# Mutating a Nanobody Against a DUF4286 Protein: Worked Questions

The target is a DUF4286 domain-containing protein from Marinilabiliaceae, and the sequence shown may be one domain of it.

Target sequence: MPNKYIFNVSFYMDPSYFSKWESWIERELFPLAGHLNPGNSHEVFEVLSGVNQGMKVFSVQFICKDEFQLDRLQKGLIPLFNLFKQQFGEEVTYFESVLKKVQ

Starting nanobody, numbered sequentially along the chain: QVKLQESGGGLVQPGGSLRLSCASSVPIDRFYFMGWYRQAPGKQRELVAGITSDGIKLYADSVKGRFTISRDDAKNTVFLQMNSLTTEDTAVYYCNAYPLGRPGVPTYWGQGTQVTVSS

Here is the predicted structure of the unmutated complex.
């Protein structure tokens, strides 16, 4: 069954951190994710509803065809996200979620 | 069962060097990632350096240029060369390893080795 999962990461930040964050996803996150799952695609969305005044929320979604691609992202990105926490501290936080296709 | 054994810790003066080793009871070519974390008293465990099976190296900003990670698959060992040490590097250093593409298979941790940087 193709494209069974989305690995989503929601990032929460003050707008002043957007440029630093955007550079990080382009230089660190996307290259590593592409290495883990060659040919994998991603989408970046701004979340427009339910967002606290003065904050920005971005949803970065990776399409995974099966549980093996999902496992590679969930585990393979752990070291990078540990470095992210060390670099961004509480200024940019994130929340991971997994979506399973039901239809 | 996978067992990871750290060694090479100890007491060293500021500016000194140490080399940590993490020996695996199994071939390390089965692990996507092997790395070094450290934890100082009262602090959260943080990633210091890591290396993937494909040779991608990751470093915390605080250690870049001073620490070098490497692997020797023939010896089932990962090394951390630590140069220009400061008191801020004092911590217990833990080895970590895990496979990839294997749902349900856990990550593995060593028991740690103490590094103390003090004059």
């Amino acid at each position: 069954m193709p494209n069974k999962y989305i690995f989503n990461v929601s990032f929460y930040m003050d707008p002043s951190y957007f440029s630093k964050w955007e550079s990080w996803i382009e230089r660190e996150l996307f290259p590593l994710a592409g290495h883990l799952n060659p040919g994998n695609s991603h989408e970046v969305f701004e979340v427009l509803s339910g967002v606290n005044q003065g904050m920005k929320v971005f949803s970065v979604q990776f399409i995974c065809k099966d549980e093996f691609q999902l496992d590679r992202l969930q585990k393979g990105l752990i070291p990078l996200f540990n470095l992210f926490k060390q670099q961004f501290g509480e200024e940019v936080t994130y929340f991971e979620s997994v979506l399973k296709k039901v239809q | 069962q996978v067992k990871l054994q750290e060694s090479g810790g100890g007491l060293v003066q500021p500016g000194g060097s140490l080399r940590l080793s993490c020996a695996s009871s199994v071939p390390i070519d089965r692990f996507y990632f092997m790395g070094w974390y450290r934890q100082a008293p009262g602090k959260q465990r943080e990633l210091v350096a890591g290396i993937t099976s494909d040779g991608i190296k990751l470093y915390a900003d605080s250690v870049k240029g001073r620490f070098t990670i490497s692997r020797d698959d023939a010896k089932n060992t990962v090394f951390l060369q630590m140069n220009s040490l400061t008191t801020e590097d004092t911590a217990v250093y833990y080895c970590n390893a895990y496979p990839l593409g294997r749902p349900g298979v856990p990550t593995y941790w060593g028991q740690g080795t103490q590094v103390t940087v003090s004059s």

Every structure and every binding outcome below is computed; nothing here has been measured in a laboratory.

## Candidate 1: F33L, P99K, P103Y

Q: The parent is the starting nanobody. F33, in the first binding loop (CDR1), lies against the target's P79. In the third loop (CDR3), P99 only grazes the target's K75, while P103 sits against the target's E67, F68 and D71. What happens with F33L, P99K and P103Y together?

A: The candidate and its parent come out about level as predicted binders, so the parent stays. L33 still rests on P79, K99 finds no lasting contact, and Y103 has only a light touch on F68 and D71. The modelled binder also shifts, bringing Y32 and T52 against the target's H35 and giving Y32's side chain a hydrogen bond to the backbone of G76. Perhaps these gains offset the weaker contact at 103, but the three mutations cannot be separated.

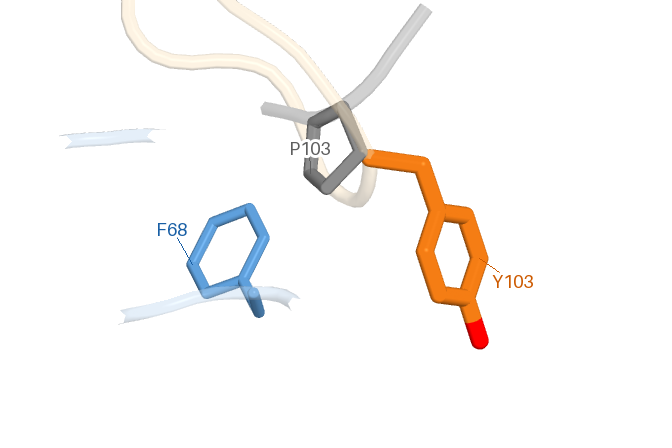
Close-up of P103Y near the target's F68, with the old binder laid onto the new pose; the old side chain is gray, the new one orange and the target's residues blue. The close-ups each come from a single predicted structure, whose polar contacts are dashed; some don't hold up in repeat predictions, and the text doesn't count them.

## Candidate 2: I56Y, P99D, L100A

Q: I56, in the second loop (CDR2), rests on the target's H35. In CDR3, P99 grazes K75 and L100 lies against R72 and K75. What do I56Y, P99D and L100A do as a set?

A: This is a better predicted binder, and all three mutations pass into the new parent. Y56 now reaches P31 and L32 as well as H35, while D99 and A100 have no steady contact with the target. The binder's modelled position shifts too. A likely contributor is the larger, aromatic side chain at 56, which covers more of the target than isoleucine did, though the set does not show how much each mutation matters.

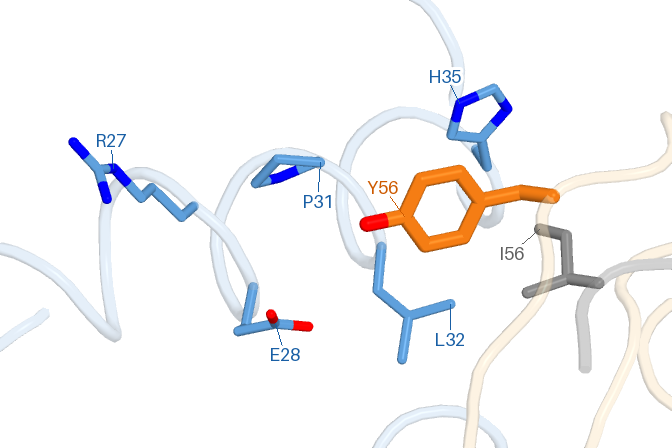
Close-up of I56Y with the target's R27, E28, P31, L32 and H35.

## Candidate 3: G104V

Q: G104, in CDR3, has no side chain and makes only slight contact with the target's K75. What does G104V, on its own, do?

A: The result is a far poorer predicted binder, and the parent is kept. The model no longer settles on a trustworthy placement for the binder, so no contacts can be read for V104. One plausible reason is bulk: valine puts a branched side chain where there was none, and it may also restrict a loop that glycine leaves flexible.

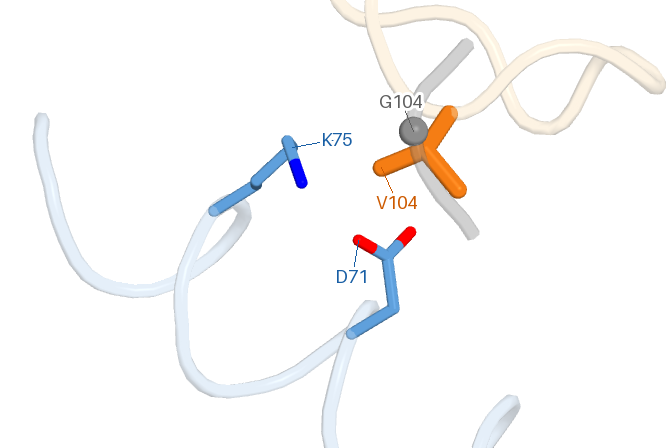
Close-up of G104V with the target's D71 and K75.

## Candidate 4: Y98V

Q: In the parent, Y98 of CDR3 lies against the target's K75, G76 and P79. What does Y98V change?

A: It makes a poorer predicted binder, so Y98 remains. V98 has no steady contact with the target, although the neighboring V105 now rests on K75. Valine is smaller than tyrosine and has no polar group, so it probably gives up the ring's contacts and offers nothing polar in return.

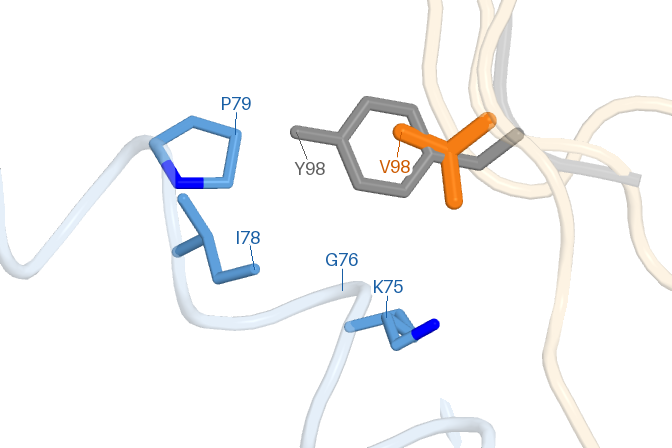
Close-up of Y98V with the target's K75, G76, I78 and P79.

## Candidate 5: Y59S, R102Y

Q: Y59, in CDR2, just brushes the target's L83, and R102, in CDR3, sits against the target's F68. What follows from Y59S together with R102Y?

A: As a predicted binder it is far poorer than the parent, which carries on unchanged. No reliable placement emerges, so the new contacts of S59 and Y102 are unknown. R102Y removes a positive charge and Y59S removes an aromatic ring; either loss might matter, and nothing here tells them apart.

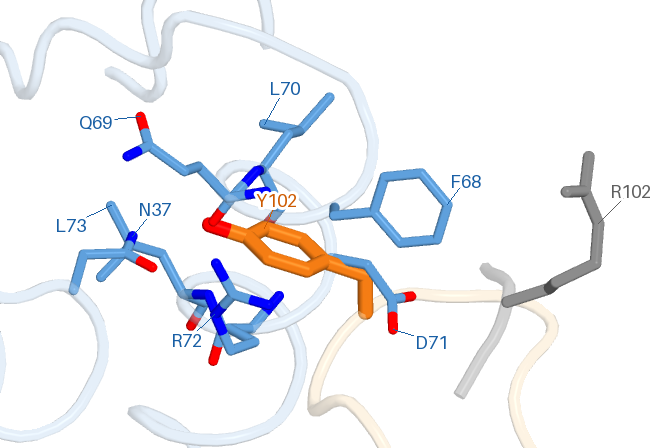
Close-up of R102Y, the variant laid onto the parent's pose, with the target's N37, F68, Q69, L70, D71, R72 and L73.

## Candidate 6: Y56I, Y98E

Q: Y56 lies against the target's P31, L32 and H35, and Y98 against K75, G76 and P79. What if Y56I returns position 56 to its starting residue while Y98E places an acid in CDR3?

A: The pair gives a poorer predicted binder, and the parent keeps both tyrosines. I56 holds on to H35 but loses P31 and L32; E98 has no steady contact. In the framework, L47 gains a backbone hydrogen bond to Q86, while V105 loses its backbone hydrogen bond to K75. The smaller surface at 56 is a reasonable suspect, but the effect of E98 is not isolated.

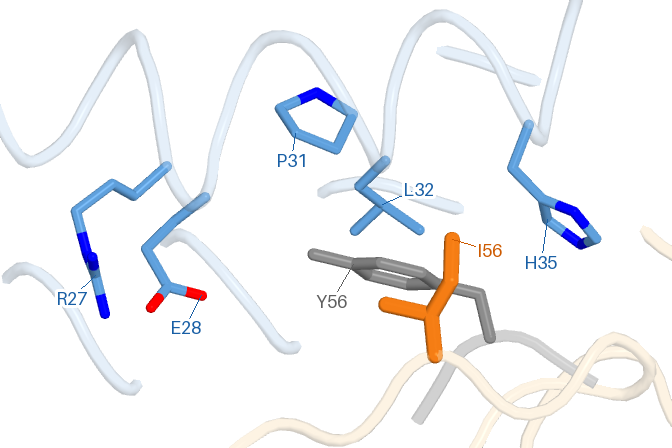
Close-up of Y56I with the target's R27, E28, P31, L32 and H35.

## Candidate 7: Y32N

Q: Y32, in CDR1, lies against the target's L36, R72 and G76. What does Y32N do?

A: Here the drop is large: a far poorer predicted binder, with the parent retained. The model cannot place the binder with any confidence, so N32 has no contacts to report. Asparagine is small and polar, and it probably makes a weak partner for the greasy L36 where an aromatic ring used to sit.

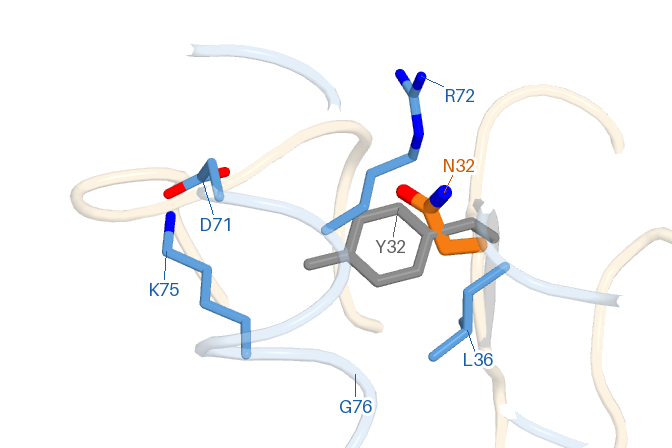
Close-up of Y32N, the variant laid onto the parent's pose, with the target's L36, D71, R72, K75 and G76.

## Candidate 8: Y32F

Q: The same CDR1 residue, Y32, touches the target's L36, R72 and G76. Y32F keeps the ring and removes only the hydroxyl. What is the effect?

A: A better predicted binder results, and F32 joins the parent. F32 stays against L36 and G76 but leaves R72. Elsewhere, L47 gains a backbone hydrogen bond to Q86, Y56's side chain gains one to the backbone of L32, and L58 rests on P79; V105 loses its backbone hydrogen bond to K75. The likely reason is that the ring does the useful work beside L36, and without the hydroxyl it is more hydrophobic.

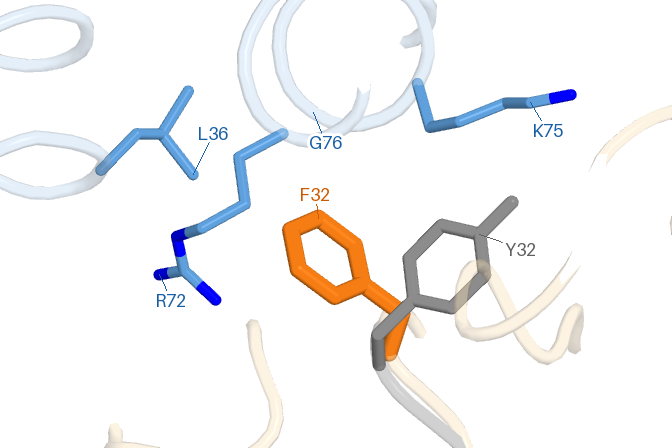
Close-up of Y32F, the old binder laid onto the new pose, with the target's L36, R72, K75 and G76.

## Candidate 9: Y56R, L58N

Q: Both residues are in CDR2. Y56 lies against the target's P31, L32 and H35 and hydrogen-bonds to the backbone of L32; L58 rests on P79 and L80. What do Y56R and L58N do together?

A: They yield a far poorer predicted binder, so neither is adopted. With no dependable placement, the contacts of R56 and N58 cannot be described. Both mutations put charge or polarity where hydrophobic contact had been, which probably suits P79 and L80 badly, but the blame cannot be divided.

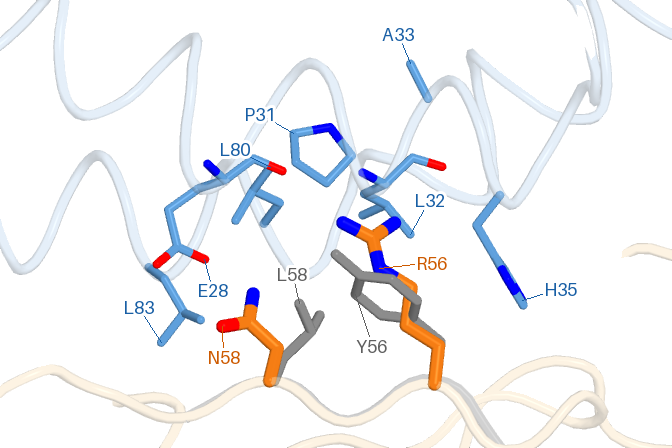
Close-up of Y56R and L58N, the variant laid onto the parent's pose, with the target's E28, P31, L32, A33, H35, L80 and L83.

## Candidate 10: D54N, P103A

Q: D54, in CDR2, lies against the target's H35 and hydrogen-bonds to it. P103, in CDR3, lightly touches D71 and K75. What is the result of D54N with P103A?

A: Again the candidate is a far poorer predicted binder, and the parent stands. N54 still rests on H35 but without the hydrogen bond, and A103 has no steady contact. Y98 moves against I78, while Y56 loses its hydrogen bond to the backbone of L32. These modest changes do not readily explain so large a drop, and the two mutations are not separated.

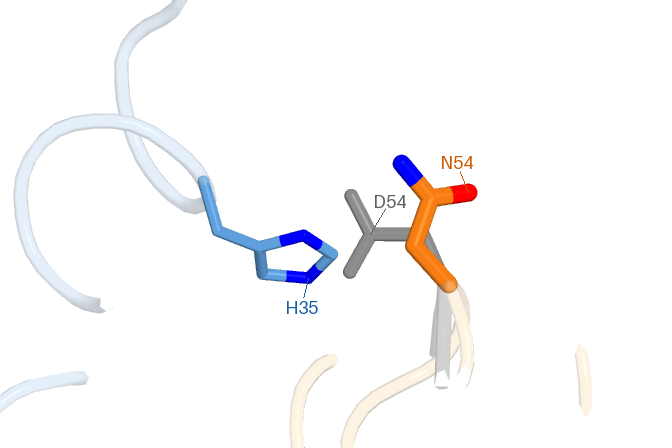
Close-up of D54N, the old binder laid onto the new pose, with the target's H35.

## Candidate 11: L58G, G104Y, V105W

Q: L58 rests on the target's P79 and L80, while G104 and V105, in CDR3, have no steady contact with the target. What do L58G, G104Y and V105W produce?

A: The three together make a far poorer predicted binder, and the parent is unchanged. The binder's placement is too uncertain to show what G58, Y104 or W105 touches. L58G strips away a hydrophobic side chain, while the other two add large rings to CDR3. Either kind of change could be costly, and this candidate does not say which is.

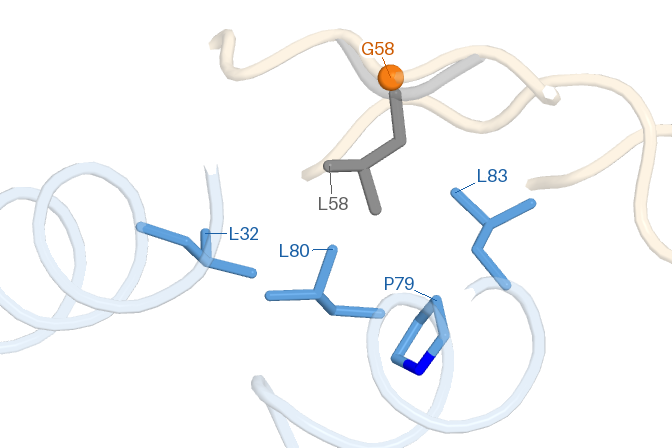
Close-up of L58G, the variant laid onto the parent's pose, with the target's L32, P79, L80 and L83.

## Candidate 12: D54K

Q: D54 again lies against the target's H35 and hydrogen-bonds to it. D54K reverses the charge, with nothing else altered. What changes?

A: Very little: it is about as good a predicted binder as the parent, which is kept. K54 merely brushes H35. The nearby T52, however, picks up a hydrogen bond to H35, and Y98 rests on I78. T52's new bond may make up for the lost one, so D54's own contact looks replaceable.

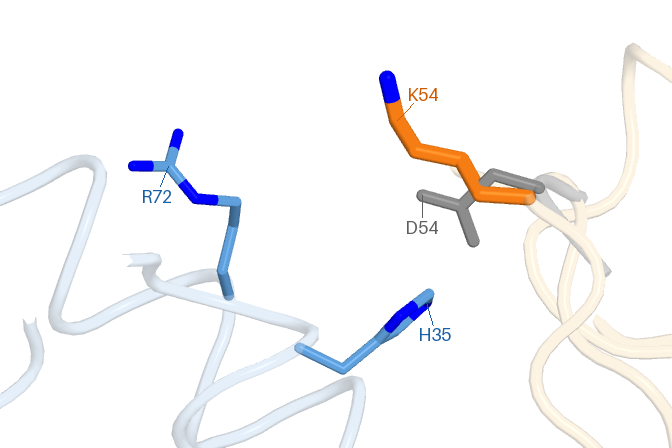
Close-up of D54K with the target's H35 and R72.

## Candidate 13: Y56W, P103T

Q: Y56 lies against the target's P31, L32 and H35 and hydrogen-bonds to the backbone of L32; P103 lightly touches D71 and K75. How does Y56W with P103T fare?

A: It is a far poorer predicted binder, and Y56 and P103 stay. W56 keeps all three neighbors but not the hydrogen bond, and T103 has no steady contact. F32 reaches R72 and V105 regains its backbone hydrogen bond to K75. On the other side, L47's backbone bond to Q86, L58's contact with P79 and D61's hydrogen bond to Q87 all disappear. Tryptophan's extra size may disturb these neighbors, though P103T could also contribute.

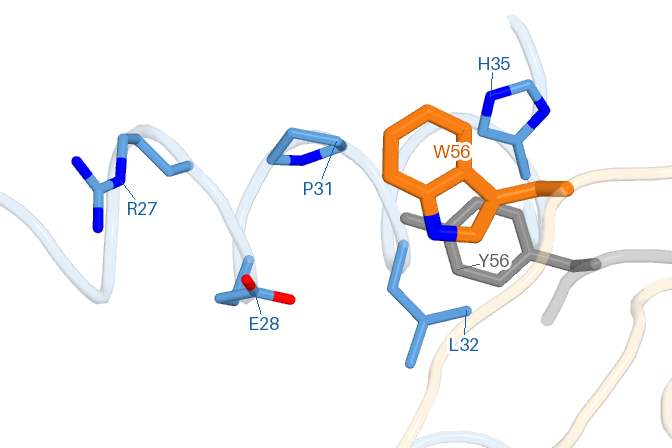
Close-up of Y56W with the target's R27, E28, P31, L32 and H35.

## Candidate 14: A100L

Q: A100, which arrived with Candidate 2, barely reaches the target's K75. A100L restores the starting leucine by itself. Does the longer side chain help?

A: No, it is a poorer predicted binder, and alanine remains. L100 does rest on K75, so the contacts alone do not explain the result. Leucine's added bulk may fit this part of CDR3 less comfortably.

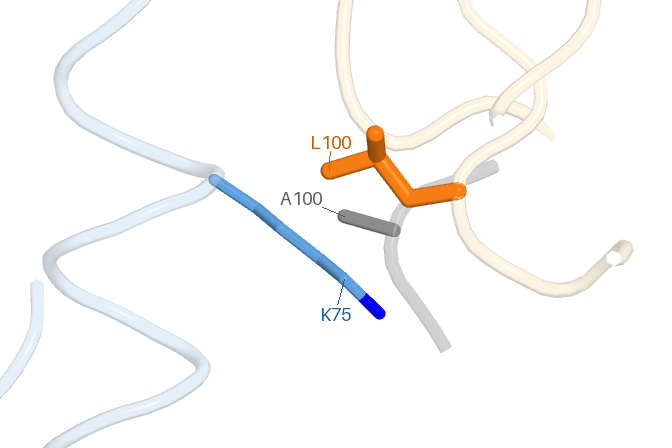
Close-up of A100L with the target's K75.

## Candidate 15: T52A, Y56F, Y59W

Q: All three residues are in CDR2. T52 grazes the target's H35, Y59 grazes L83, and Y56 lies against P31, L32 and H35 with a hydrogen bond to the backbone of L32. What do T52A, Y56F and Y59W do together?

A: The combination is a far poorer predicted binder, and none of it is carried forward. The model gives no trustworthy placement, so the new contacts are unknown. Phenylalanine cannot make the hydrogen bond that tyrosine's hydroxyl makes, which may be part of the cost, but the other two mutations are equally open to suspicion.

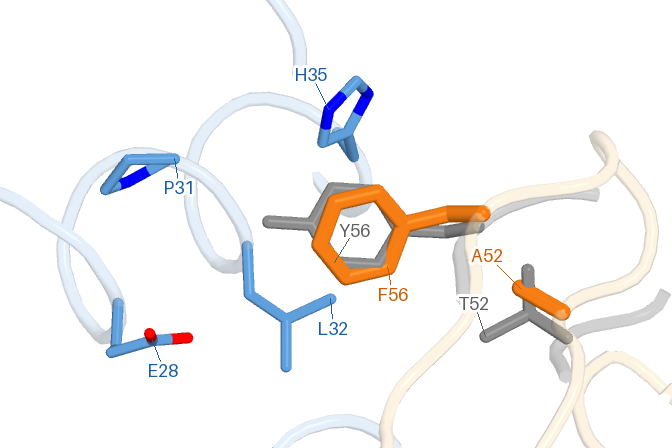
Close-up of Y56F and T52A with the target's E28, P31, L32 and H35.

## Candidate 16: F33L, Y56F

Q: F33 lies against the target's P79; Y56 has the contacts just described, including its hydrogen bond to the backbone of L32. What happens with F33L and Y56F?

A: The parent holds its place, since this is a poorer predicted binder. L33 touches G76 as well as P79, and F56 keeps P31, L32 and H35 but loses the hydrogen bond. F32 reaches R72 and V105 regains its backbone bond to K75, while L47's backbone bond to Q86 and L58's contact with P79 are lost. The missing hydroxyl at 56 is a likely factor, though F33L may share the cost.

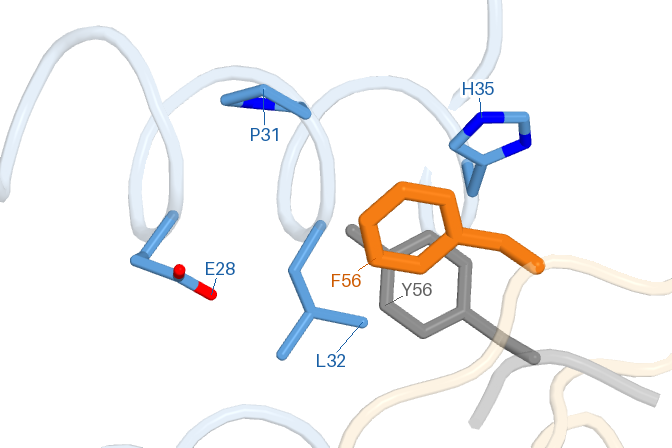
Close-up of Y56F with the target's E28, P31, L32 and H35.

## Candidate 17: Y59I, Y98F, A100P

Q: Y59 grazes the target's L83. Y98 rests on P79 and hydrogen-bonds to the backbone of K75, and A100 just reaches K75. What comes of Y59I, Y98F and A100P?

A: Taken together they give a far poorer predicted binder, and the parent persists. I59 still grazes L83, F98 rests on K75 without the hydrogen bond, and P100 lightly touches D71, K75 and G76. The binder shifts, F32 leaves G76, and Y56 loses its bond to the backbone of L32. Proline's rigidity might reshape CDR3, but no single mutation can be held responsible.

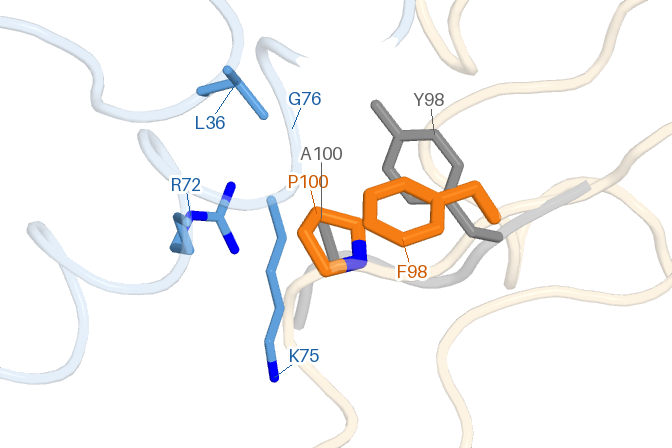
Close-up of Y98F and A100P, the old binder laid onto the new pose, with the target's L36, R72, K75 and G76.

## Candidate 18: Y98D, G101V

Q: Y98 rests on the target's P79 and hydrogen-bonds to the backbone of K75, while its CDR3 neighbor G101 has no steady contact. What do Y98D and G101V do?

A: They make a better predicted binder, and both enter the parent. Yet neither D98 nor V101 has a steady contact with the target, and Y98's contacts are gone. The contacts therefore do not explain the gain, and the pair does not reveal which mutation supplies it.

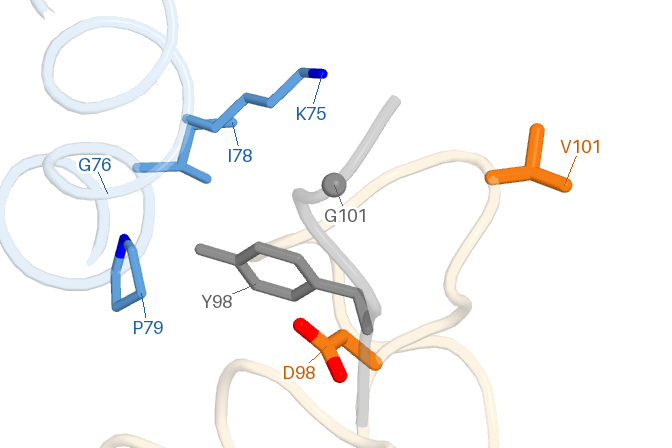
Close-up of Y98D and G101V with the target's K75, G76, I78 and P79.

## The design that results

The last parent is the best design overall and a far better predicted binder than the starting nanobody. It carries Y32F, I56Y, Y98D, P99D, L100A and G101V.

Final nanobody: QVKLQESGGGLVQPGGSLRLSCASSVPIDRFFFMGWYRQAPGKQRELVAGITSDGYKLYADSVKGRFTISRDDAKNTVFLQMNSLTTEDTAVYYCNADDAVRPGVPTYWGQGTQVTVSS

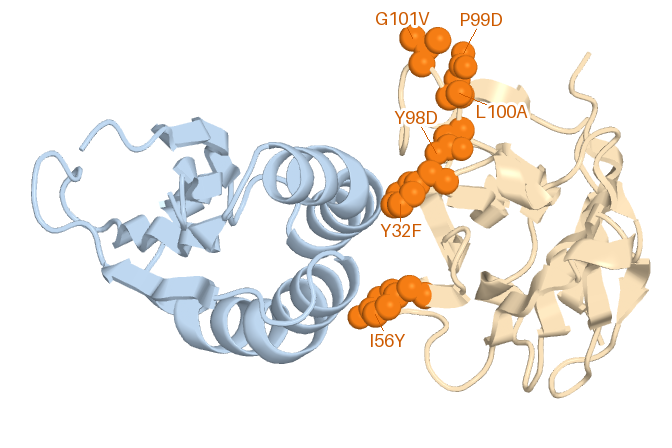
The whole final complex, with the target in pale blue, the binder in pale orange and the side chains that differ from the start as orange spheres.

## What this target wants from a binder

The predictions favor a hydrophobic, partly aromatic surface against the target's helices. Position 32 gives the clearest lesson: beside the target's L36 and G76, phenylalanine beats tyrosine, and asparagine does badly. At 56, tyrosine is favored, with its ring near P31, L32 and H35 and its hydroxyl able to bond to the backbone of L32. Isoleucine, arginine, tryptophan and phenylalanine all appear in poorer candidates, though always alongside other mutations.

Leucine at 58 suits P79 and L80, and candidates with asparagine or glycine there fare far worse, again in combination. F33 rests on P79; leucine there has brought no gain. L47 adds contact with L83 and a backbone bond to Q86, while D61 and K64 offer polar partners to Q87 and E28, though none of these three was mutated. D54 bonds to H35, but lysine is tolerated in its place.

CDR3 calls for restraint. Glycine at 104 is worth keeping, since valine alone is costly, and alanine at 100 is preferred to leucine even though leucine touches more. At 98, valine is a poor exchange for tyrosine, while aspartate succeeds only as tested with G101V, for reasons the contacts leave open. Positions 59, 102 and 103 remain unresolved, because their mutations never came alone.

What to avoid, then, is polarity at 32, added bulk at 100 or 104, and the assumption that more contact always means a better predicted binder.